A binder for this site on an anti-sigma factor antagonist from the Terrabacteria group faces a mixed chemical problem. The mostly helical surface offers leucine, isoleucine and phenylalanine side chains to bury, but among them lie polar and charged groups that are costly to strip of water without a new partner. All structures and binding effects described here were computed, and none was measured.

Target sequence: MNINEDWERKMNITEKEHNGVVVFTLEGRIDTQGAVDLDLALQTSATEGHNQMVLDMAEVKYINSSALRTLADIVTQNRDNGGDLKLAALSQKVKRVFEIIGFDNFFEIYENIDSAVAAFKAG

Starting nanobody (VHH) sequence: QLQLVESGGGLVQAGGSMRLSCAASGTISDFAMGWHRQAPGKQRELVAKIIFDHATYDDSVKGRFTISRDNTKNTVYLQMNSLKVEDTAVYYCAALDLDNYDLEYWGQGTQVTVSS

Predicted structure:
Amino acid sequence: MNINEDWERKMNITEKEHNGVVVFTLEGRIDTQGAVDLDLALQTSATEGHNQMVLDMAEVKYINSSALRTLADIVTQNRDNGGDLKLAALSQKVKRVFEIIGFDNFFEIYENIDSAVAAFKAG
Amino acid sequence: QLQLVESGGGLVQAGGSMRLSCAASGTISDFAMGWHRQAPGKQRELVAKIIFDHATYDDSVKGRFTISRDNTKNTVYLQMNSLKVEDTAVYYCAALDLDNYDLEYWGQGTQVTVSS
């Protein structure tokens, strides 16, 4: 097992809680390792009882099939528990991907974090 | 490198039913799969698509057509009911690689002809 620099290239995930809504800020490429890290972060938050989540995707330029499946699984899980997974600030490229595969109609997508968080308060 | 082969087309009377199959040469679980059609003199149009367990349909076929997939058989189906003359077209199976969106694969097509 060799020392390598792969750890320096992984996606960054930060999270903040705002009155029961957890905002995950994603930065980087959601490649194979990024999808694993994303899944762990979302599932960990879900096991802590959070089902109202927002992903800030302003700095996400690429998303792979594993990440797409993770998003679909989490949104379904959250909705079954009375919550949601809302997406904010999709890049033009990621938005185009979502339109092609039909995820633009499956997820609630907002221009910015504030709108997505506010949507939980409005119902 | 993914090859798609459609089957099940042919002649059917209006009001009838037909099931199209699309056999893939490899694993399709990470592909968005779809059916498109091209009628004479028209542009090719999306009919139905399925990604994971989520299916979507063109308004002209909702309630009459059903797309499904069997990942263990690497096969996608299009069940077509209540067929109309306007459904006459060449039907193409398509696959979009969810890990490389520049890679889209197409079958050769199967003719569906709906007679009045």

Numbering runs sequentially along each chain and follows no antibody scheme. Every mutation was in the nanobody, and "the parent" means the best design up to that point.

In the starting model, D30 in CDR1 rested against target S65. In CDR2, K49 hydrogen-bonded to the backbone of target I100, I51 lay against target I101 and F103, and F52 covered target L68, R69 and F103. In CDR3, L98 touched target S65, D99 hydrogen-bonded to target Y62 and S65, and Y101 met target V97 while hydrogen-bonding to the backbone of target I63.

The first mutant combined F to I at position 52 with Y to M at position 101, and it scored below the parent. Two aromatic rings were removed from the interface together. The mutant could not be placed reliably on the target, so its new contacts were unknown.

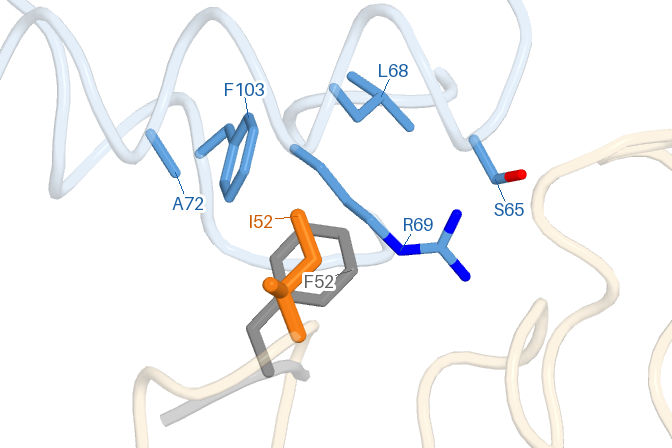
F to I at position 52 beside target L68, R69 and F103, with the old side chain gray, the new one orange and target residues blue. Throughout, dashed lines are the polar contacts of just the one model drawn; the description keeps to bonds found in a majority of the models.

F to V at position 52, made alone, ranked worse. Valine is much shorter than phenylalanine and may have covered too little of target L68, R69 and F103 for this parent, though there was no dependable model to check.

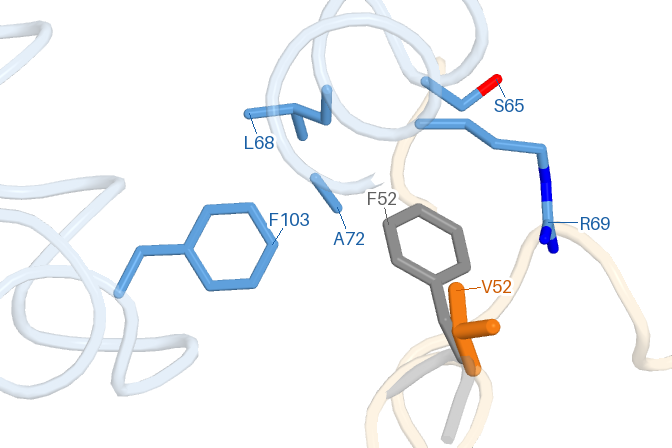
F to V at position 52, laid onto the parent's pose near target L68, R69 and F103.

Pairing F to Y at position 52 with D to G at position 99 was predicted to diminish binding. Glycine removed the carboxylate near target S65 and could have loosened CDR3, while tyrosine added a hydroxyl beside nonpolar surface. The binding geometry was left uncertain.

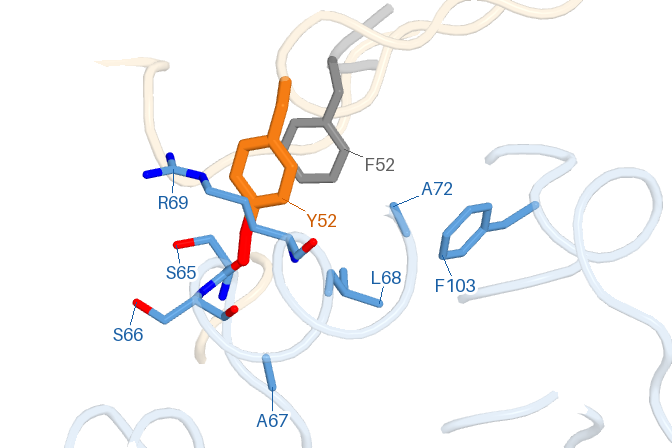
F to Y at position 52, with target S65, L68, R69 and F103.

A mutant with D to E at position 30 and F to G at position 52 was expected to be a weaker binder. It lengthened the acid beside target S65 and deleted the ring entirely. Losing the ring seems the greater disturbance, but no trustworthy complex emerged and the two effects could not be separated.

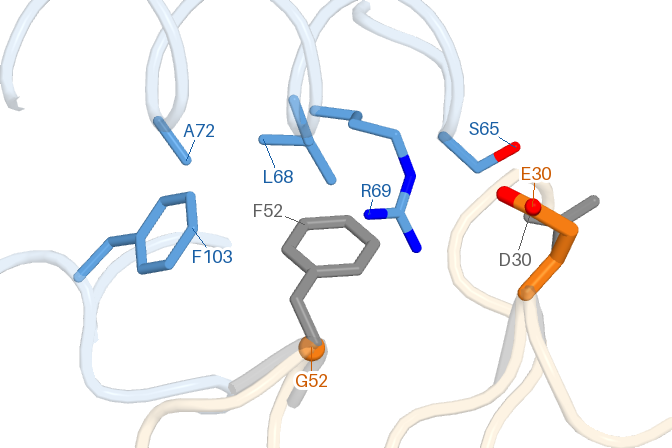
F to G at position 52 and D to E at position 30, overlaid on the parent's pose by target S65, L68, R69 and F103.

On its own, F to I at position 52 also scored below the parent. No convincing binding mode was found. Since isoleucine is thoroughly hydrophobic, the result suggested that shape or reach mattered too.

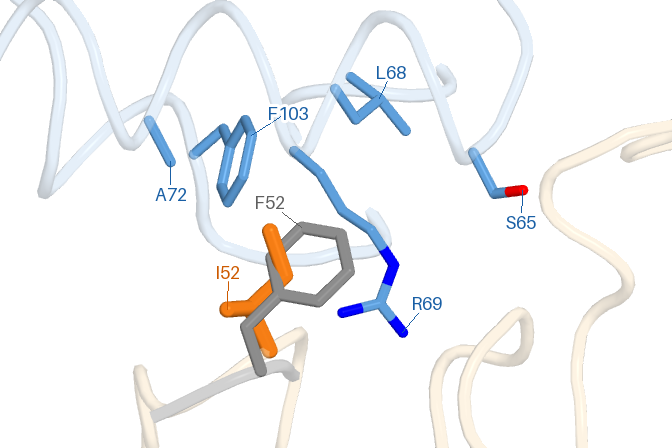
F to I at position 52, facing target L68, R69, A72 and F103.

The single mutation F to Y at position 52 was expected to reduce affinity. The ring was preserved, so the added hydroxyl may have lacked room or a partner near target L68 and F103. The model was too uncertain to confirm either idea.

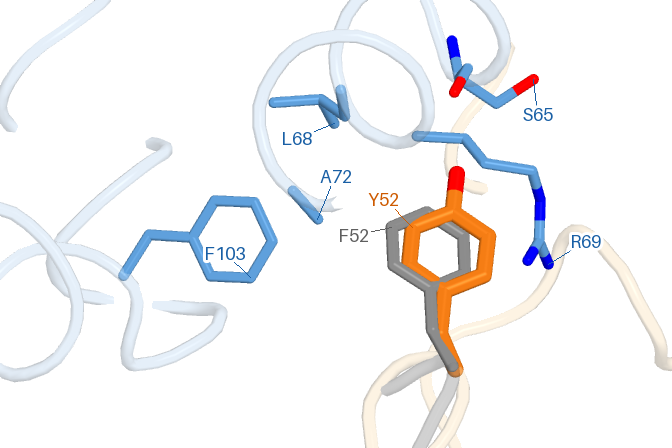
F to Y at position 52, superposed on the parent's pose with target L68, R69 and F103.

I to W at position 51 together with Y to V at position 101 ranked worse. Tryptophan might have crowded target I101 and F103, and valine had no hydroxyl to offer the backbone of target I63. Without a settled pose, the cause remained open.

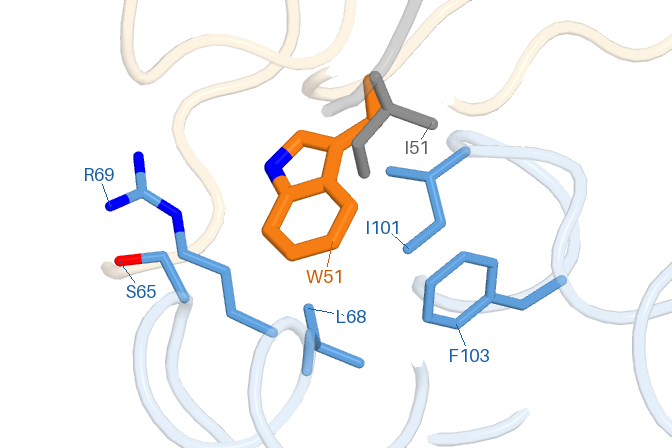
I to W at position 51, near target L68, I101 and F103.

Combining F to I at position 52 with L to I at position 98 was predicted to diminish binding. The contacts could not be read reliably. The mutation at 52 had already been unfavorable alone, and moving the side-chain branch beside target S65 did not rescue it.

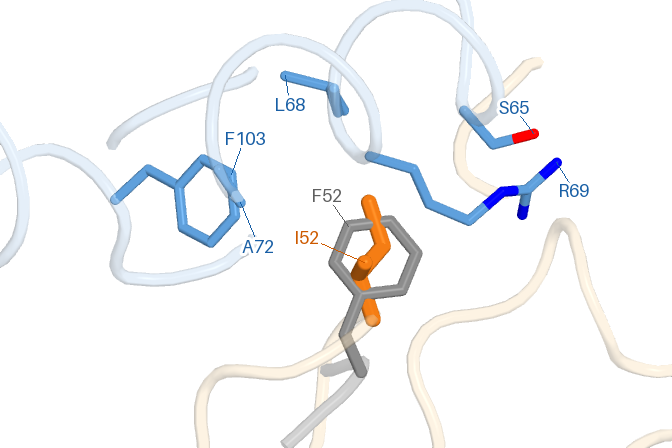
F to I at position 52, among target S65, L68, R69 and F103.

D to W at position 99 scored below the parent. A small polar residue that hydrogen-bonded with target S65 became a bulky indole, plausibly a poor match for that spot. Where the mutant would sit was unclear.

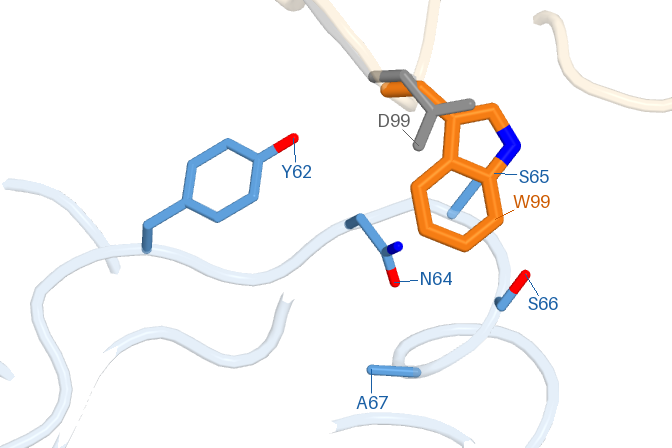
D to W at position 99, laid onto the parent's pose beside target Y62, N64 and S65.

With D to T at position 99, the nanobody was again expected to be a weaker binder. Threonine is small and polar, so aspartate's charge or geometry may have mattered, although no reliable structure backed this up. The starting design remained the parent.

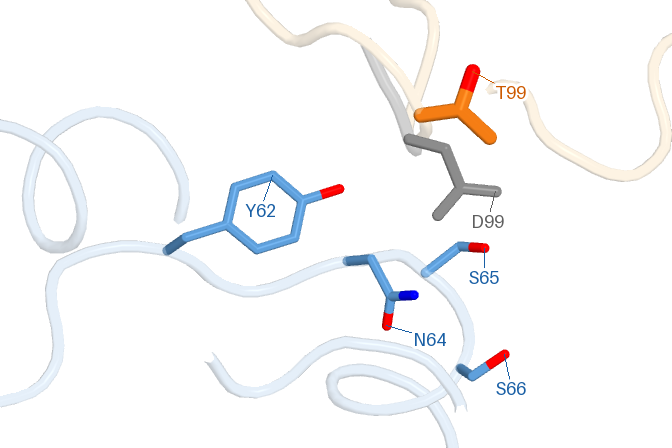
D to T at position 99, with target Y62, N64, S65 and S66.

D to H at position 53 plus Y to L at position 101 ranked far better. Leucine gave up tyrosine's hydrogen bond to the backbone of target I63, but kept target V97 and added target I100, while binder L98 gained contact with target I101. Position 53 in CDR2 had no consistent contact before or after. A closer aliphatic fit along CDR3 is a reasonable inference, but neither mutation was tested alone. Both were carried forward.

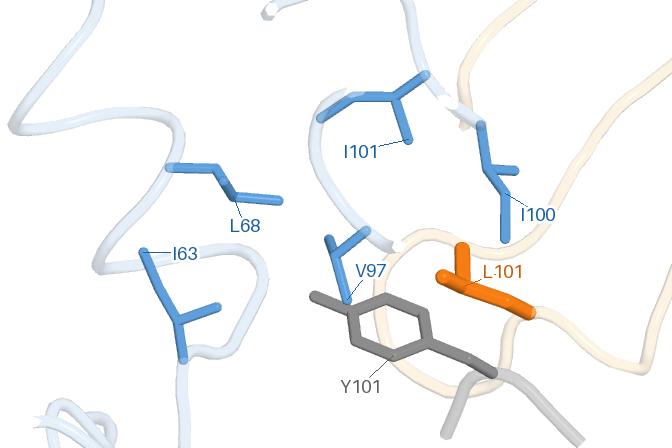
Y to L at position 101, with target I63, V97, I100 and I101.

H to L at position 54 was predicted to boost binding greatly. At this CDR2 position histidine had touched only target F106, whereas leucine reached target A72, F103 and F106, a nonpolar patch that probably suited it better than a polar ring. Neighboring binder H53 now hydrogen-bonded to the backbone of target A72 and leaned on target D73 and T76, so one mutation had changed what two residues did. This mutant became the parent.

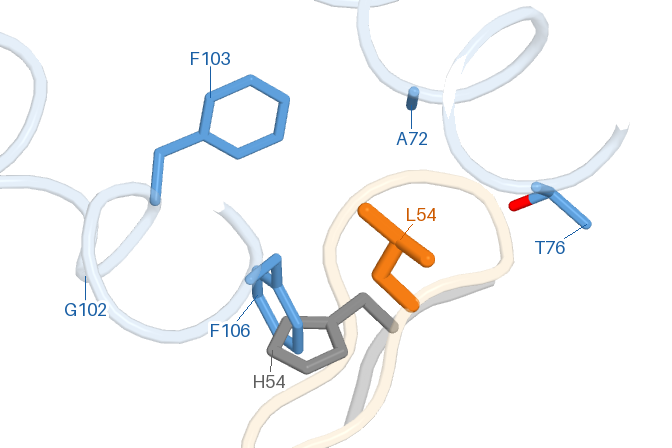
H to L at position 54, beside target A72, F103 and F106.

The mutant carrying F to T at position 52 and A to I at position 55 scored below that parent. Threonine kept target R69 but lost target L68 and F103, and isoleucine only grazed target F106, as alanine had. Binder H53 also lost its packing on target T76, and binder T56 came away from target F106. The pair appeared to surrender buried surface for little in return.

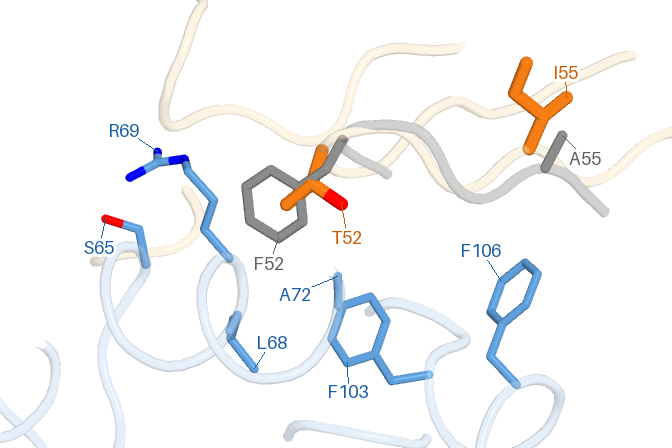
F to T at position 52 and A to I at position 55, with target L68, R69, F103 and F106.

K to R at position 49 with T to L at position 56 was expected to enhance affinity. In the parent, lysine hydrogen-bonded to the backbone of target I101; arginine, with its broader set of donors, bonded to the backbones of both target I100 and I101. Leucine extended threonine's contact with target F106 to target G102 and N105. Either CDR2 mutation or both could have been responsible, and both passed into the new parent.

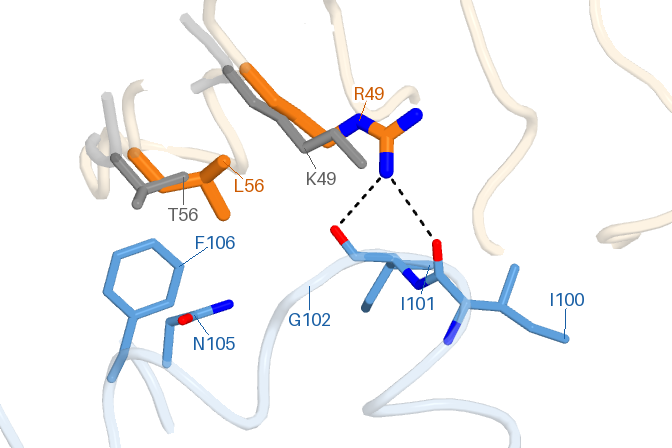
K to R at position 49 and T to L at position 56, with target I100, I101, G102, N105 and F106.

F to W at position 52 ranked far worse. The indole held target L68 and R69 but traded target F103 for A72. In CDR1, S29 lost its backbone hydrogen bond to target R69, and D30 lost both its salt bridge to that arginine and its contact with target S65. The larger ring probably disturbed this polar network, at a cost that a new contact between binder L96 and target I100 did not offset.

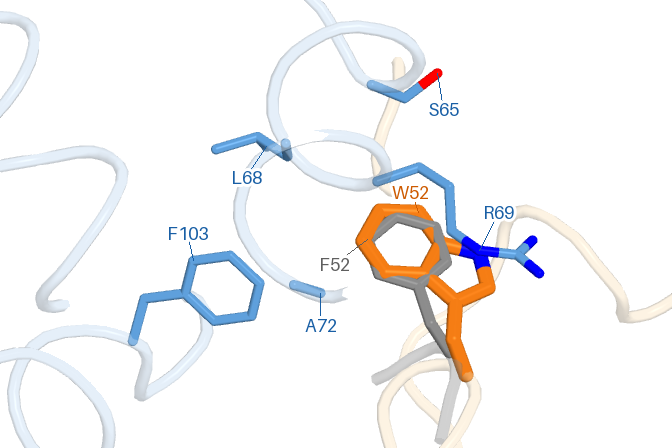
F to W at position 52, near target L68, R69, A72 and F103.

S to Y at position 29 scored about level with the parent. The hydrogen bond to target R69 survived, as made sense for one donated or accepted by the binder's backbone. The ring also lay against that arginine, but the extra contact brought no evident benefit, and serine was retained.

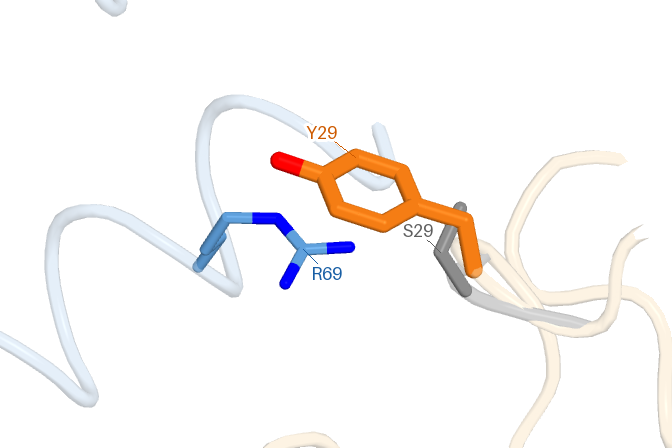
S to Y at position 29, next to target R69.

Together, D to N at position 30 and L to W at position 98 were expected to reduce affinity sharply. Neutral asparagine lost the salt bridge and only brushed target S65 and R69. Tryptophan touched the same target residues as leucine had, namely S65, L68 and I101. Although binder L96 gained target I100, binder I51, L54 and D99 lost packing on target I101, F103 and S65, respectively. Lost charge and excess bulk were both plausible causes.

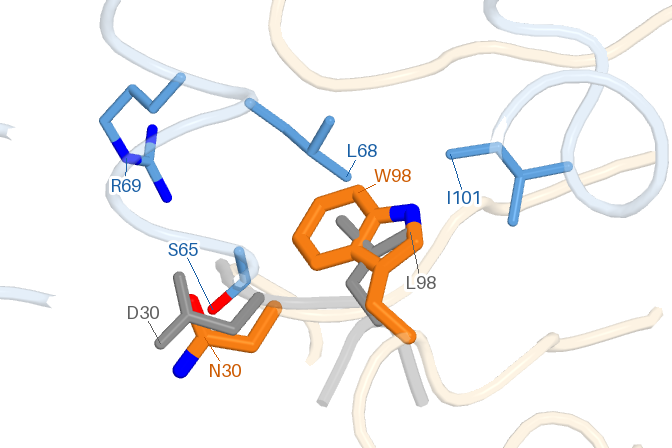
L to W at position 98 and D to N at position 30, with target S65, L68, R69 and I101.

S to R at position 29 combined with L to R at position 54 scored far below the parent. Position 29 kept its backbone bond, but R54 held only target F106, giving up target A72 and F103. Binder H53 also let go of target A72, and binder R49 lost its bond to the backbone of target I101. The contacts pointed toward a charge in the nonpolar patch as the problem, though that mutation was not isolated.

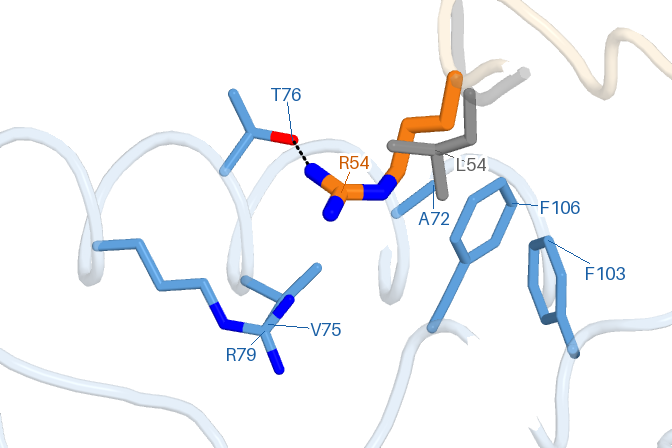
L to R at position 54, with target A72, T76, R79, F103 and F106.

F to V at position 52, made in the current parent, ranked about the same. Valine lost target L68 and F103, kept target R69 and picked up target A72. Binder I51 gained target F106, while binder L56 lost target N105. The same mutation had ranked worse in the starting design, so the more extensive surrounding interface may have made the ring less necessary. Phenylalanine stayed.

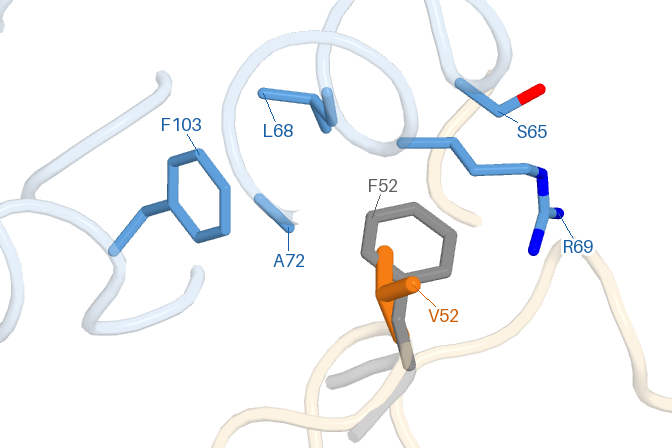
F to V at position 52, with target L68, R69, A72 and F103.

The best design overall ranked far better than the start and had a confidently predicted interface. It carried K to R at position 49, D to H at position 53, H to L at position 54, T to L at position 56 and Y to L at position 101.

Final sequence: QLQLVESGGGLVQAGGSMRLSCAASGTISDFAMGWHRQAPGKQRELVARIIFHLALYDDSVKGRFTISRDNTKNTVYLQMNSLKVEDTAVYYCAALDLDNLDLEYWGQGTQVTVSS

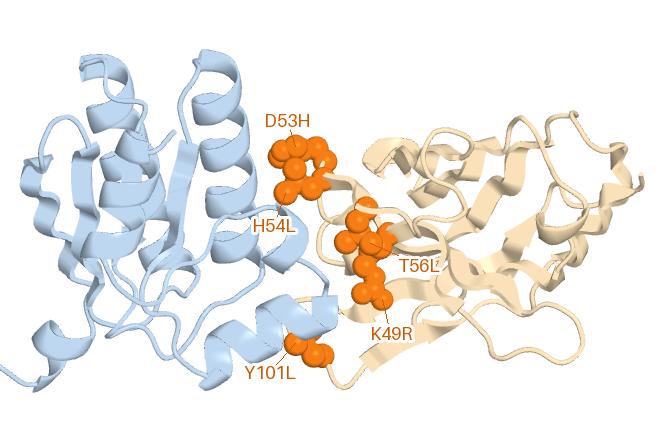
The whole final complex, with the target pale blue, the binder pale orange and side chains that differ from the start as orange spheres.

For this target, the predictions favored medium-sized aliphatic side chains over the nonpolar surface. The clearest case was binder L54 on target A72, F103 and F106. Binder L56 near target F106 and binder L101 on target V97 and I100 fit the pattern, though each arrived with a second mutation, and binder I51 and L98 covered target I101. Around this core, the favored design had R49 bonding to the target backbone, H53 against target A72 and T76, D30 paired with target R69, and D99 at target S65.

At binder position 52 the predictions made phenylalanine the safest choice, with valine tolerated only in the improved interface, while position 29 accepted tyrosine without gain. They argued against tryptophan at 52 and against replacing D99 with tryptophan or threonine. Less directly, from double mutants, they also discouraged tryptophan at 51 or 98, arginine at 54 and loss of the negative charge at 30.